Substitutions in a nanobody designed against a redoxin domain-containing protein

The target is a redoxin domain-containing protein from an Anaerolineae bacterium.

Target sequence: MSKNHPPSWISRLPGTARALIVYDHREEAHTLDSLMGERGLLLVFIGDIWVPGNEHAIRWVNQITRPLIDEGVLSALVTSNAAHTLKGFFASSPMPLTFPLLADSDLRLRYLCAVERRNAIVLIDVHGYLRVRWSIDGADLPGLRSILRSIQSLNLPAR

Starting nanobody, numbered sequentially rather than by an antibody scheme: EVQLVESGGGLVQAGGFLRLSCELRGSTLGDYLFAWFRQAPGKEREFVAGMKDEAFYTEFVKGRFTISRDNAKSTVYLQMSSLKPEDTAIYFCARIDLYADGGDLGRDVYWGRGTQVTVSS

Structure prediction before any mutation:
């Protein structure tokens, strides 16, 4: 267990964040530890799923999930909706999602990850360090290859 | 051609009530997802309530609004109570069609033209 973390980090999540229970669109319970991959967790914050246009973030996460698994990183999408609202929205979905869609209606997960008013992507390593934050401004999601290159360059510790 | 026609908006004092109607023309309500959105001056359009079989609400309405449907009349309703000045907005009815496109989830939205709700203090 490292006593010094690499200088390329933004913050360390407090113990309260690691104990936080977040429900997904199927009302299944998660913690950061249960969502964590072998090297990290990518969280994509988009606010309200009901707002038209947010479906491009769903598409983006779907496309990056497989390459991220090769890097030992799992992914999830975080919304400001309650779990029952997510369940209702996706009851009409013609296909299941390939990643957890998390209900953060009290915005606790968003604020613990230092994601304020704008949407963002954060990368958390297995030791709870927030390593990178990418800002999302409307429909301008980062390029998939750019994200993957950044993640590879960090040489994330395995658990 | 699918057409959504809203009615029932108007001027009301704070604490008042309104019922908005959304008539679907050219189709039955069927199994489609319907929603009410609102757009206040200078703000982005935001979700208010949605329904297919069950009703779903944004947190800021907190039990003041009720969405319902009447299949025989092909109409979706929004019953608004305990209205506040911050509820002032153009209210839009929408039909939301979710679809799969090459393994990805897509969305088509059919909008009504909107109905103005103004809540005076």
């Amino acid at each position: 267990m490292s006593k010094n973390h690499p200088p390329s980090w933004i913050s360390r999540l407090p113990g309260t964040a690691r104990a936080l229970i977040v429900y997904d669109h199927r009302e299944e319970a998660h913690t950061l530890d249960s969502l964590m991959g072998e090297r990290g967790l990518l969280l994509v914050f988009i606010g309200d799923i009901w707002v038209p246009g947010n479906e491009h973030a769903i598409r983006w996460v779907n496309q990056i999930t497989r390459p991220l698994i090769d890097e030992g990183v799992l992914s999830a999408l975080v919304t400001s909706n309650a779990a029952h609202t997510l369940k209702g929205f996706f009851a009409s979905s013609p296909m299941p999602l390939t990643f957890p869609l998390l209900a953060d209606s009290d915005l606790r997960l968003r604020y613990l990850c230092a994601v304020e008013r704008r949407n963002a992507i954060v990368l958390i390593d297995v030791h709870g360090y927030l390593r990178v934050r990418w800002s999302i401004d409307g429909a301008d999601l980062p390029g998939l290859r750019s994200i993957l290159r950044s993640i590879q360059s960090l040489n994330l510790p395995a658990r | 051609e699918v057409q959504l026609v809203e009615s029932g908006g108007g001027l009301v004092q704070a604490g008042g009530f309104l019922r908005l109607s959304c008539e679907l023309r050219g189709s039955t309500l069927g199994d489609y997802l319907f929603a009410w959105f609102r757009q206040a001056p200078g703000k982005e359009r935001e979700f208010v309530a949605g329904m297919k079989d069950e009703a779903f609400y944004t947190e800021f309405v907190k039990g003041r609004f009720t969405i319902s449907r009447d299949n025989a009349k092909s109409t979706v309703y929004l019953q608004m109570s305990s209205l506040k000045p911050e509820d002032t907005a153009i209210y839009f009815c929408a039909r939301i069609d979710l679809y799969a496109d090459g393994g990805d989830l897509g969305r088509d939205v059919y909008w009504g033209r909107g109905t103005q709700v103004t809540v005076s203090s």

All structures and outcomes described here are computed predictions, and none is an experimental measurement.

1. The first variant, Y99T + A100W, alters adjacent residues in the nanobody's CDR3 loop. In the starting design, Y99 only grazes target P94, while A100 rests against target P94 and M95. The modelled interface deteriorates sharply, and the starting sequence remains the working design. The variant cannot be placed on the target with confidence, so its new contacts are unknown. Tryptophan may be too bulky for the space that alanine occupies, or the tyrosine may help to shape the loop, but the two effects cannot be separated.

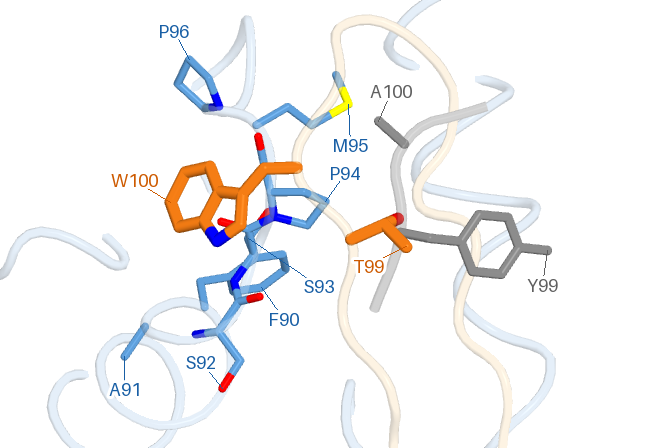
Y99T + A100W overlaid on the starting pose beside target residues F90 to P96, with old side chains in gray, new ones in orange and target residues in blue. Here and below, any dashes link polar atoms that lie close in one sampled model; the text goes by what most predictions agree on, which may be fewer bonds.

2. L105M replaces a CDR3 leucine that sits among the hydrophobic target residues I58, F90, P94 and M95. With methionine, the modelled interface deteriorates, and leucine is retained. No reliable arrangement of the complex emerges. Since both side chains are nonpolar, the position probably depends on shape as well as hydrophobicity, and a flexible, unbranched chain may fill it less well.

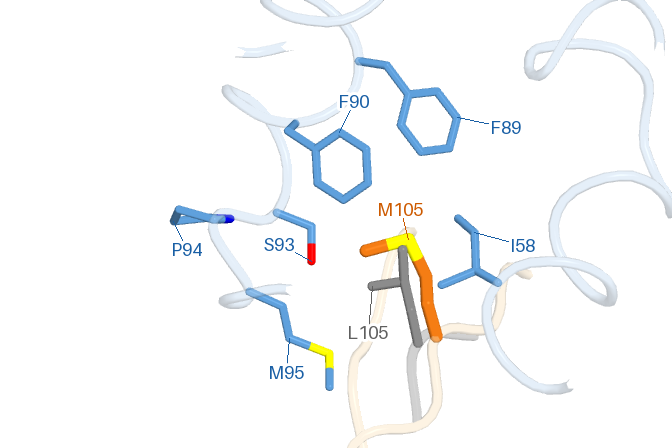
L105M among target I58, F89, F90, S93, P94 and M95.

3. In G103E + R107S, both substitutions fall in CDR3. The backbone of G103 hydrogen-bonds to target N62. R107 hydrogen-bonds to the backbone of target I49 and W50 and lies along target E55, with which it forms a salt bridge. The result is a severe deterioration of the modelled interface, and neither change is kept. The position of this variant on the target is uncertain. Serine has neither the reach nor the charge to reproduce the arginine's interactions, although losing the flexibility of glycine could also contribute.

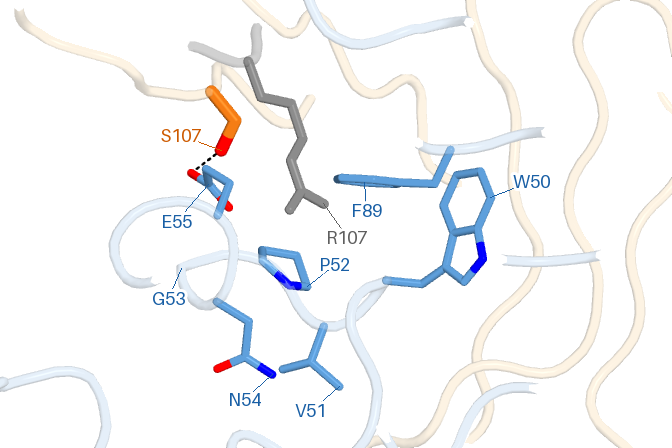
R107S beside target residues W50 to E55 and F89.

4. D104E + L105S changes another CDR3 pair. D104 lies against target R59, forms a salt bridge with it and hydrogen-bonds to target N62, while L105 contacts target I58, F90, P94 and M95. The modelled interface deteriorates greatly, leaving the working design unchanged. There is no dependable structure from which to read new contacts. A small polar serine would plausibly leave the hydrophobic patch uncovered, but the longer acid at position 104 may share responsibility.

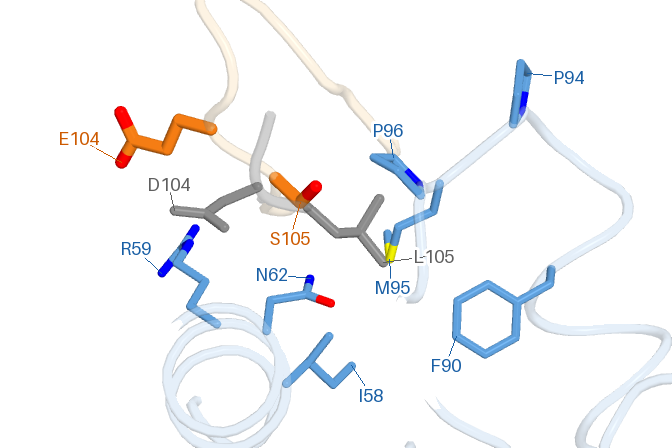
D104E + L105S with target I58, R59, N62, F90 and P94 to P96.

5. L98F concerns a CDR3 leucine that contacts target F89, S92 and S93, where a helix gives way to a loop. The modelled interface improves, and this variant becomes the working design. F98 keeps those partners and also reaches target W50 and P94, which suggests that a flat aromatic ring spans this largely nonpolar surface better than leucine does. Other nanobody residues adjust as well. F47 gains a backbone hydrogen bond to target D48, V109 meets target P52, L33 loses contact with target F89, and L105 leaves target I58 while gaining F89.

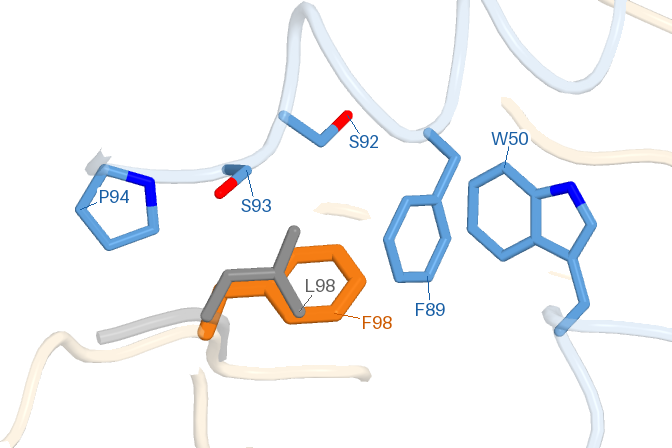
L98F with target W50, F89, S92, S93 and P94.

6. G106Y puts a tyrosine in place of a CDR3 glycine that has no persistent contact with the target. The modelled interface is essentially unchanged in quality, so glycine stays. Y106 leans on target R59, and the backbone of nanobody L105 gains a hydrogen bond to the same arginine, but the salt bridge from nanobody D104 to R59 disappears. The gains and the loss may roughly cancel.

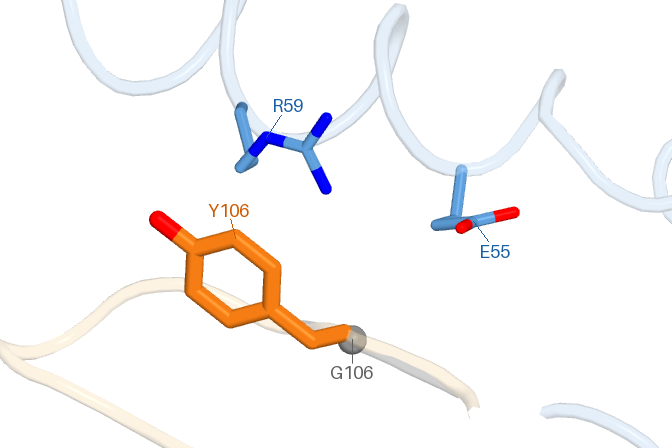
G106Y near target E55 and R59.

7. L105F enlarges the CDR3 leucine that, in the working design, touches target F89, S93 and P94. An improvement in the modelled interface follows, and L105F is carried forward alongside L98F. F105 lies against target E55, I58 and F89, and its backbone hydrogen-bonds to target R59, although nanobody D104 loses its salt bridge to that residue. The rigid ring appears to link F89 with the target helix bearing E55 and I58. This would fit the earlier suggestion from methionine that shape matters here.

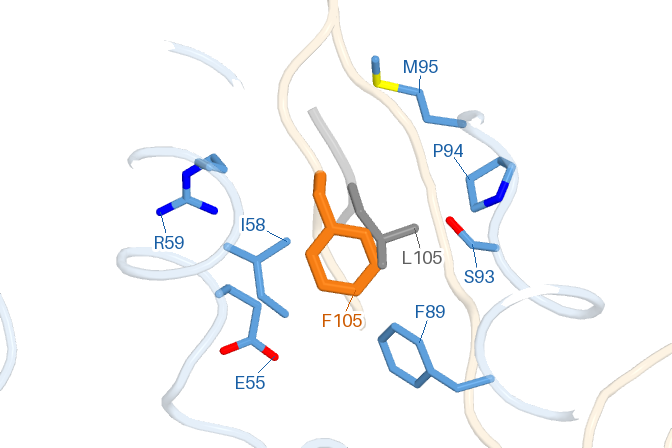
L105F with target E55, I58, R59, F89 and S93 to M95.

8. R107L exchanges the CDR3 arginine for a nonpolar residue. At this stage R107 hydrogen-bonds to target N54 and to the backbone of target I49 and W50, rests on target P52 and E55, and forms a salt bridge with E55. The modelled interface deteriorates steeply, and the substitution is discarded. L107 retains only a packing contact with target E55, and framework residue F37 of the nanobody loses target V51. The likely cause is that a leucine side chain can neither donate hydrogen bonds nor pair with a negative charge.

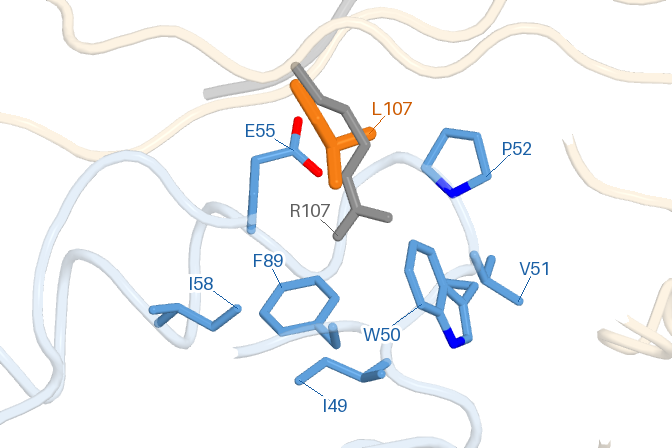
R107L with target I49 to P52, E55, I58 and F89.

9. F98W tests a larger ring at the CDR3 position where phenylalanine contacts target W50, F89, S92 and P94. This brings a large deterioration in the modelled interface, so F98 remains. W98 touches target F89, S93 and P94 and adds a hydrogen bond to the backbone of target S92, but it no longer meets target W50. Elsewhere in the nanobody, F105 gains target P94, while F56 loses target H84 and D104 stops packing against target R59. The indole probably fits only by shifting itself and its surroundings, at a cost that the new hydrogen bond does not repay.

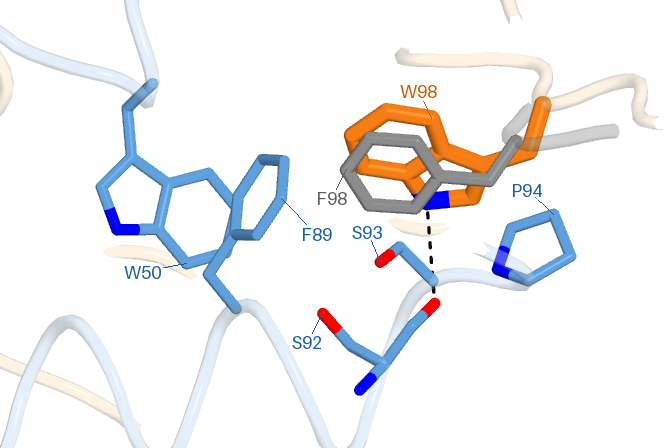
F98W with target W50, F89, S92, S93 and P94.

10. V109S affects a valine late in CDR3 that sits against target P52. With serine there, the modelled interface deteriorates severely, and valine is kept. The prediction settles on no trustworthy placement for the variant. Serine may be too small and polar to cover the proline ring, or the branched valine may also support the conformation of CDR3. The modest contact alone does not clearly account for so large an effect.

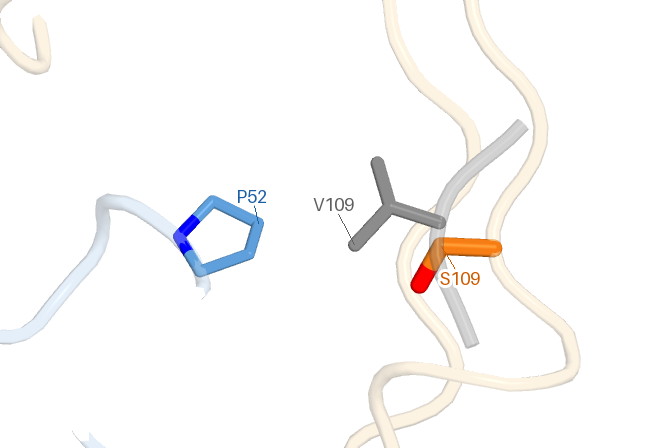
V109S overlaid on the working design's pose beside target P52.

11. Y57L + A100F combines a CDR2 substitution with one in CDR3. Y57 makes only glancing contact with target H84 and T85, and A100 rests on target P94 and M95. The modelled interface improves, and both substitutions enter the working design. L57 is as peripheral as the tyrosine was, whereas F100 extends along the target loop to cover P96 as well as P94 and M95. Aromatic rings often pack well against proline and methionine, which offers a plausible explanation, but neither substitution is tested alone and the gain belongs to the pair.

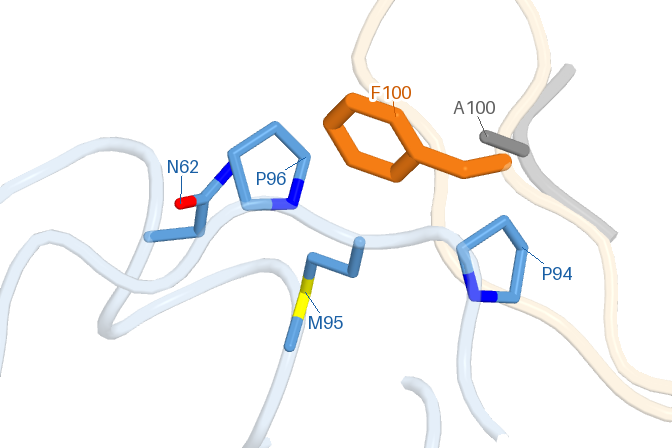
A100F with target N62, P94, M95 and P96.

12. G106Y is now made in a working design that has since acquired L57, F100 and F105, and in which G106 just brushes target E55. In this setting the modelled interface deteriorates, and glycine is retained. Y106 finds no lasting partner on the target, whereas in variant 6 it reached R59. The altered loop may leave the ring with nothing to offset the cost of replacing a flexible glycine. The effect of a substitution can thus depend on the sequence around it.

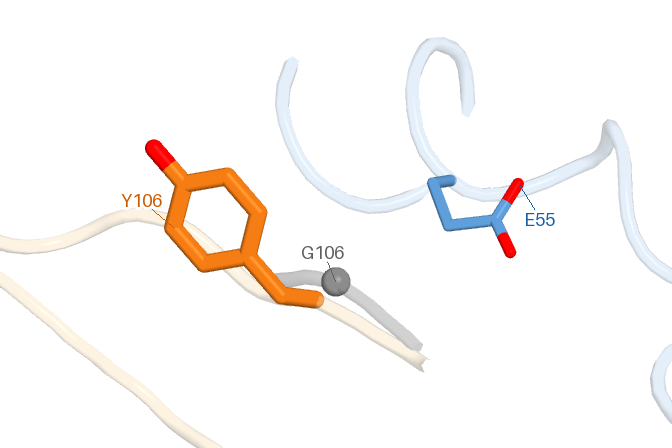
G106Y beside target E55.

13. F105N puts a polar amide in place of the CDR3 ring that contacts target E55, I58, F89 and M95, at a position whose backbone hydrogen-bonds to target R59. The modelled interface deteriorates greatly, and F105 stays. N105 preserves the backbone bond and the contact with target M95 but gives up E55, I58 and F89, while nanobody D104 comes away from target R59. Because the backbone bond survives, the value of this position seems to lie mainly in nonpolar side-chain packing.

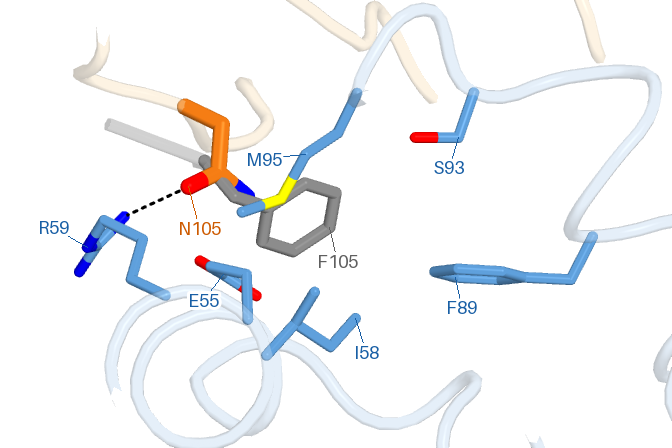
F105N with target E55, I58, R59, F89, S93 and M95.

14. D104G + R107F replaces two charged CDR3 residues. D104 lies against target R59, while R107 hydrogen-bonds to the backbone of target I49 and W50, contacts target P52 and E55, and pairs with the charge of E55. A pronounced deterioration of the modelled interface results, and the pair is dropped. G104 scarcely reaches target R59. F107 packs against target P52, E55 and F89 but makes none of the arginine's polar bonds. Together with R107L, this suggests that packing cannot replace those bonds, though D104G may add to the loss.

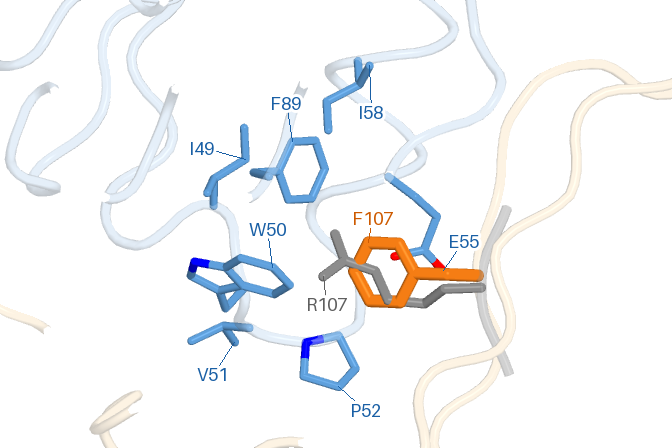
R107F with target I49 to P52, E55, I58 and F89.

15. L57V shortens the CDR2 leucine that lightly touches target H84 and T85. The modelled interface holds about level, and the working design keeps leucine. V57 skims the same target residues, so this position at the rim appears to have little preference between the two aliphatic side chains.

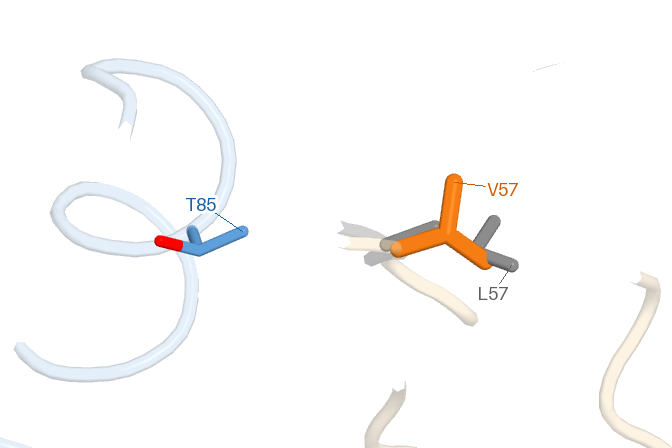
L57V beside target T85.

The best design overall is variant 11, which carries Y57L + L98F + A100F + L105F relative to the starting nanobody. Its modelled interface is greatly improved over the start and is predicted with confidence.

Final sequence: EVQLVESGGGLVQAGGFLRLSCELRGSTLGDYLFAWFRQAPGKEREFVAGMKDEAFLTEFVKGRFTISRDNAKSTVYLQMSSLKPEDTAIYFCARIDFYFDGGDFGRDVYWGRGTQVTVSS

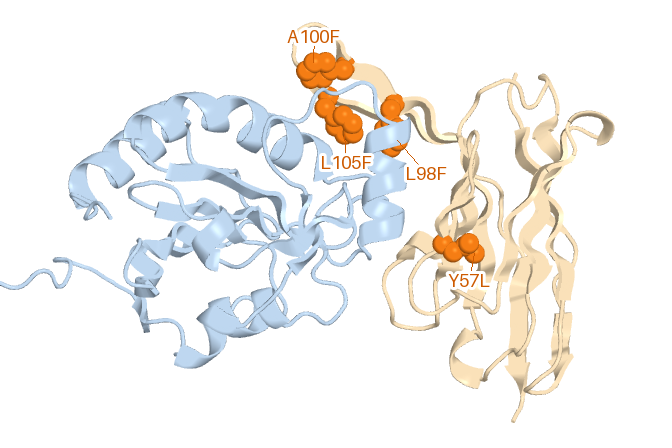
The whole final complex, with the target in pale blue, the nanobody in pale orange and the side chains that differ from the start as orange spheres.

Against this target, the predictions favor a binder that covers a broad nonpolar surface and holds a polar anchor beside it. Target W50 is central, surrounded by nanobody L33, F37, F47, F56, I96 and F98, although of these only position 98 is varied. Phenylalanine is the preferred residue tested at position 98, where it spans target W50, F89 and S92 to P94, and at position 105, where it joins target E55 and I58 to F89 and M95. Phenylalanine at position 100 covers target P94 to P96, with the caveat that it arrives together with Y57L. The anchor is nanobody R107, which bonds to the backbone of target I49 and W50 and forms a salt bridge with target E55. Next to it, target P52 is covered by nanobody V109 and W111, and valine is strongly preferred to serine at position 109.

The predictions disfavor small polar residues at nanobody positions 105 and 109, methionine at 105, and every tested replacement of R107. Added bulk is not a general remedy: tryptophan is poorly tolerated at 98 and suspect at 100, and tyrosine at 106 is at best neutral. Nanobody position 57 accepts leucine or valine, and the salt bridge from nanobody D104 to target R59 can be lost while the modelled interface improves. The favored design places suitably sized rings on the target's nonpolar patches and leaves the arginine anchor intact.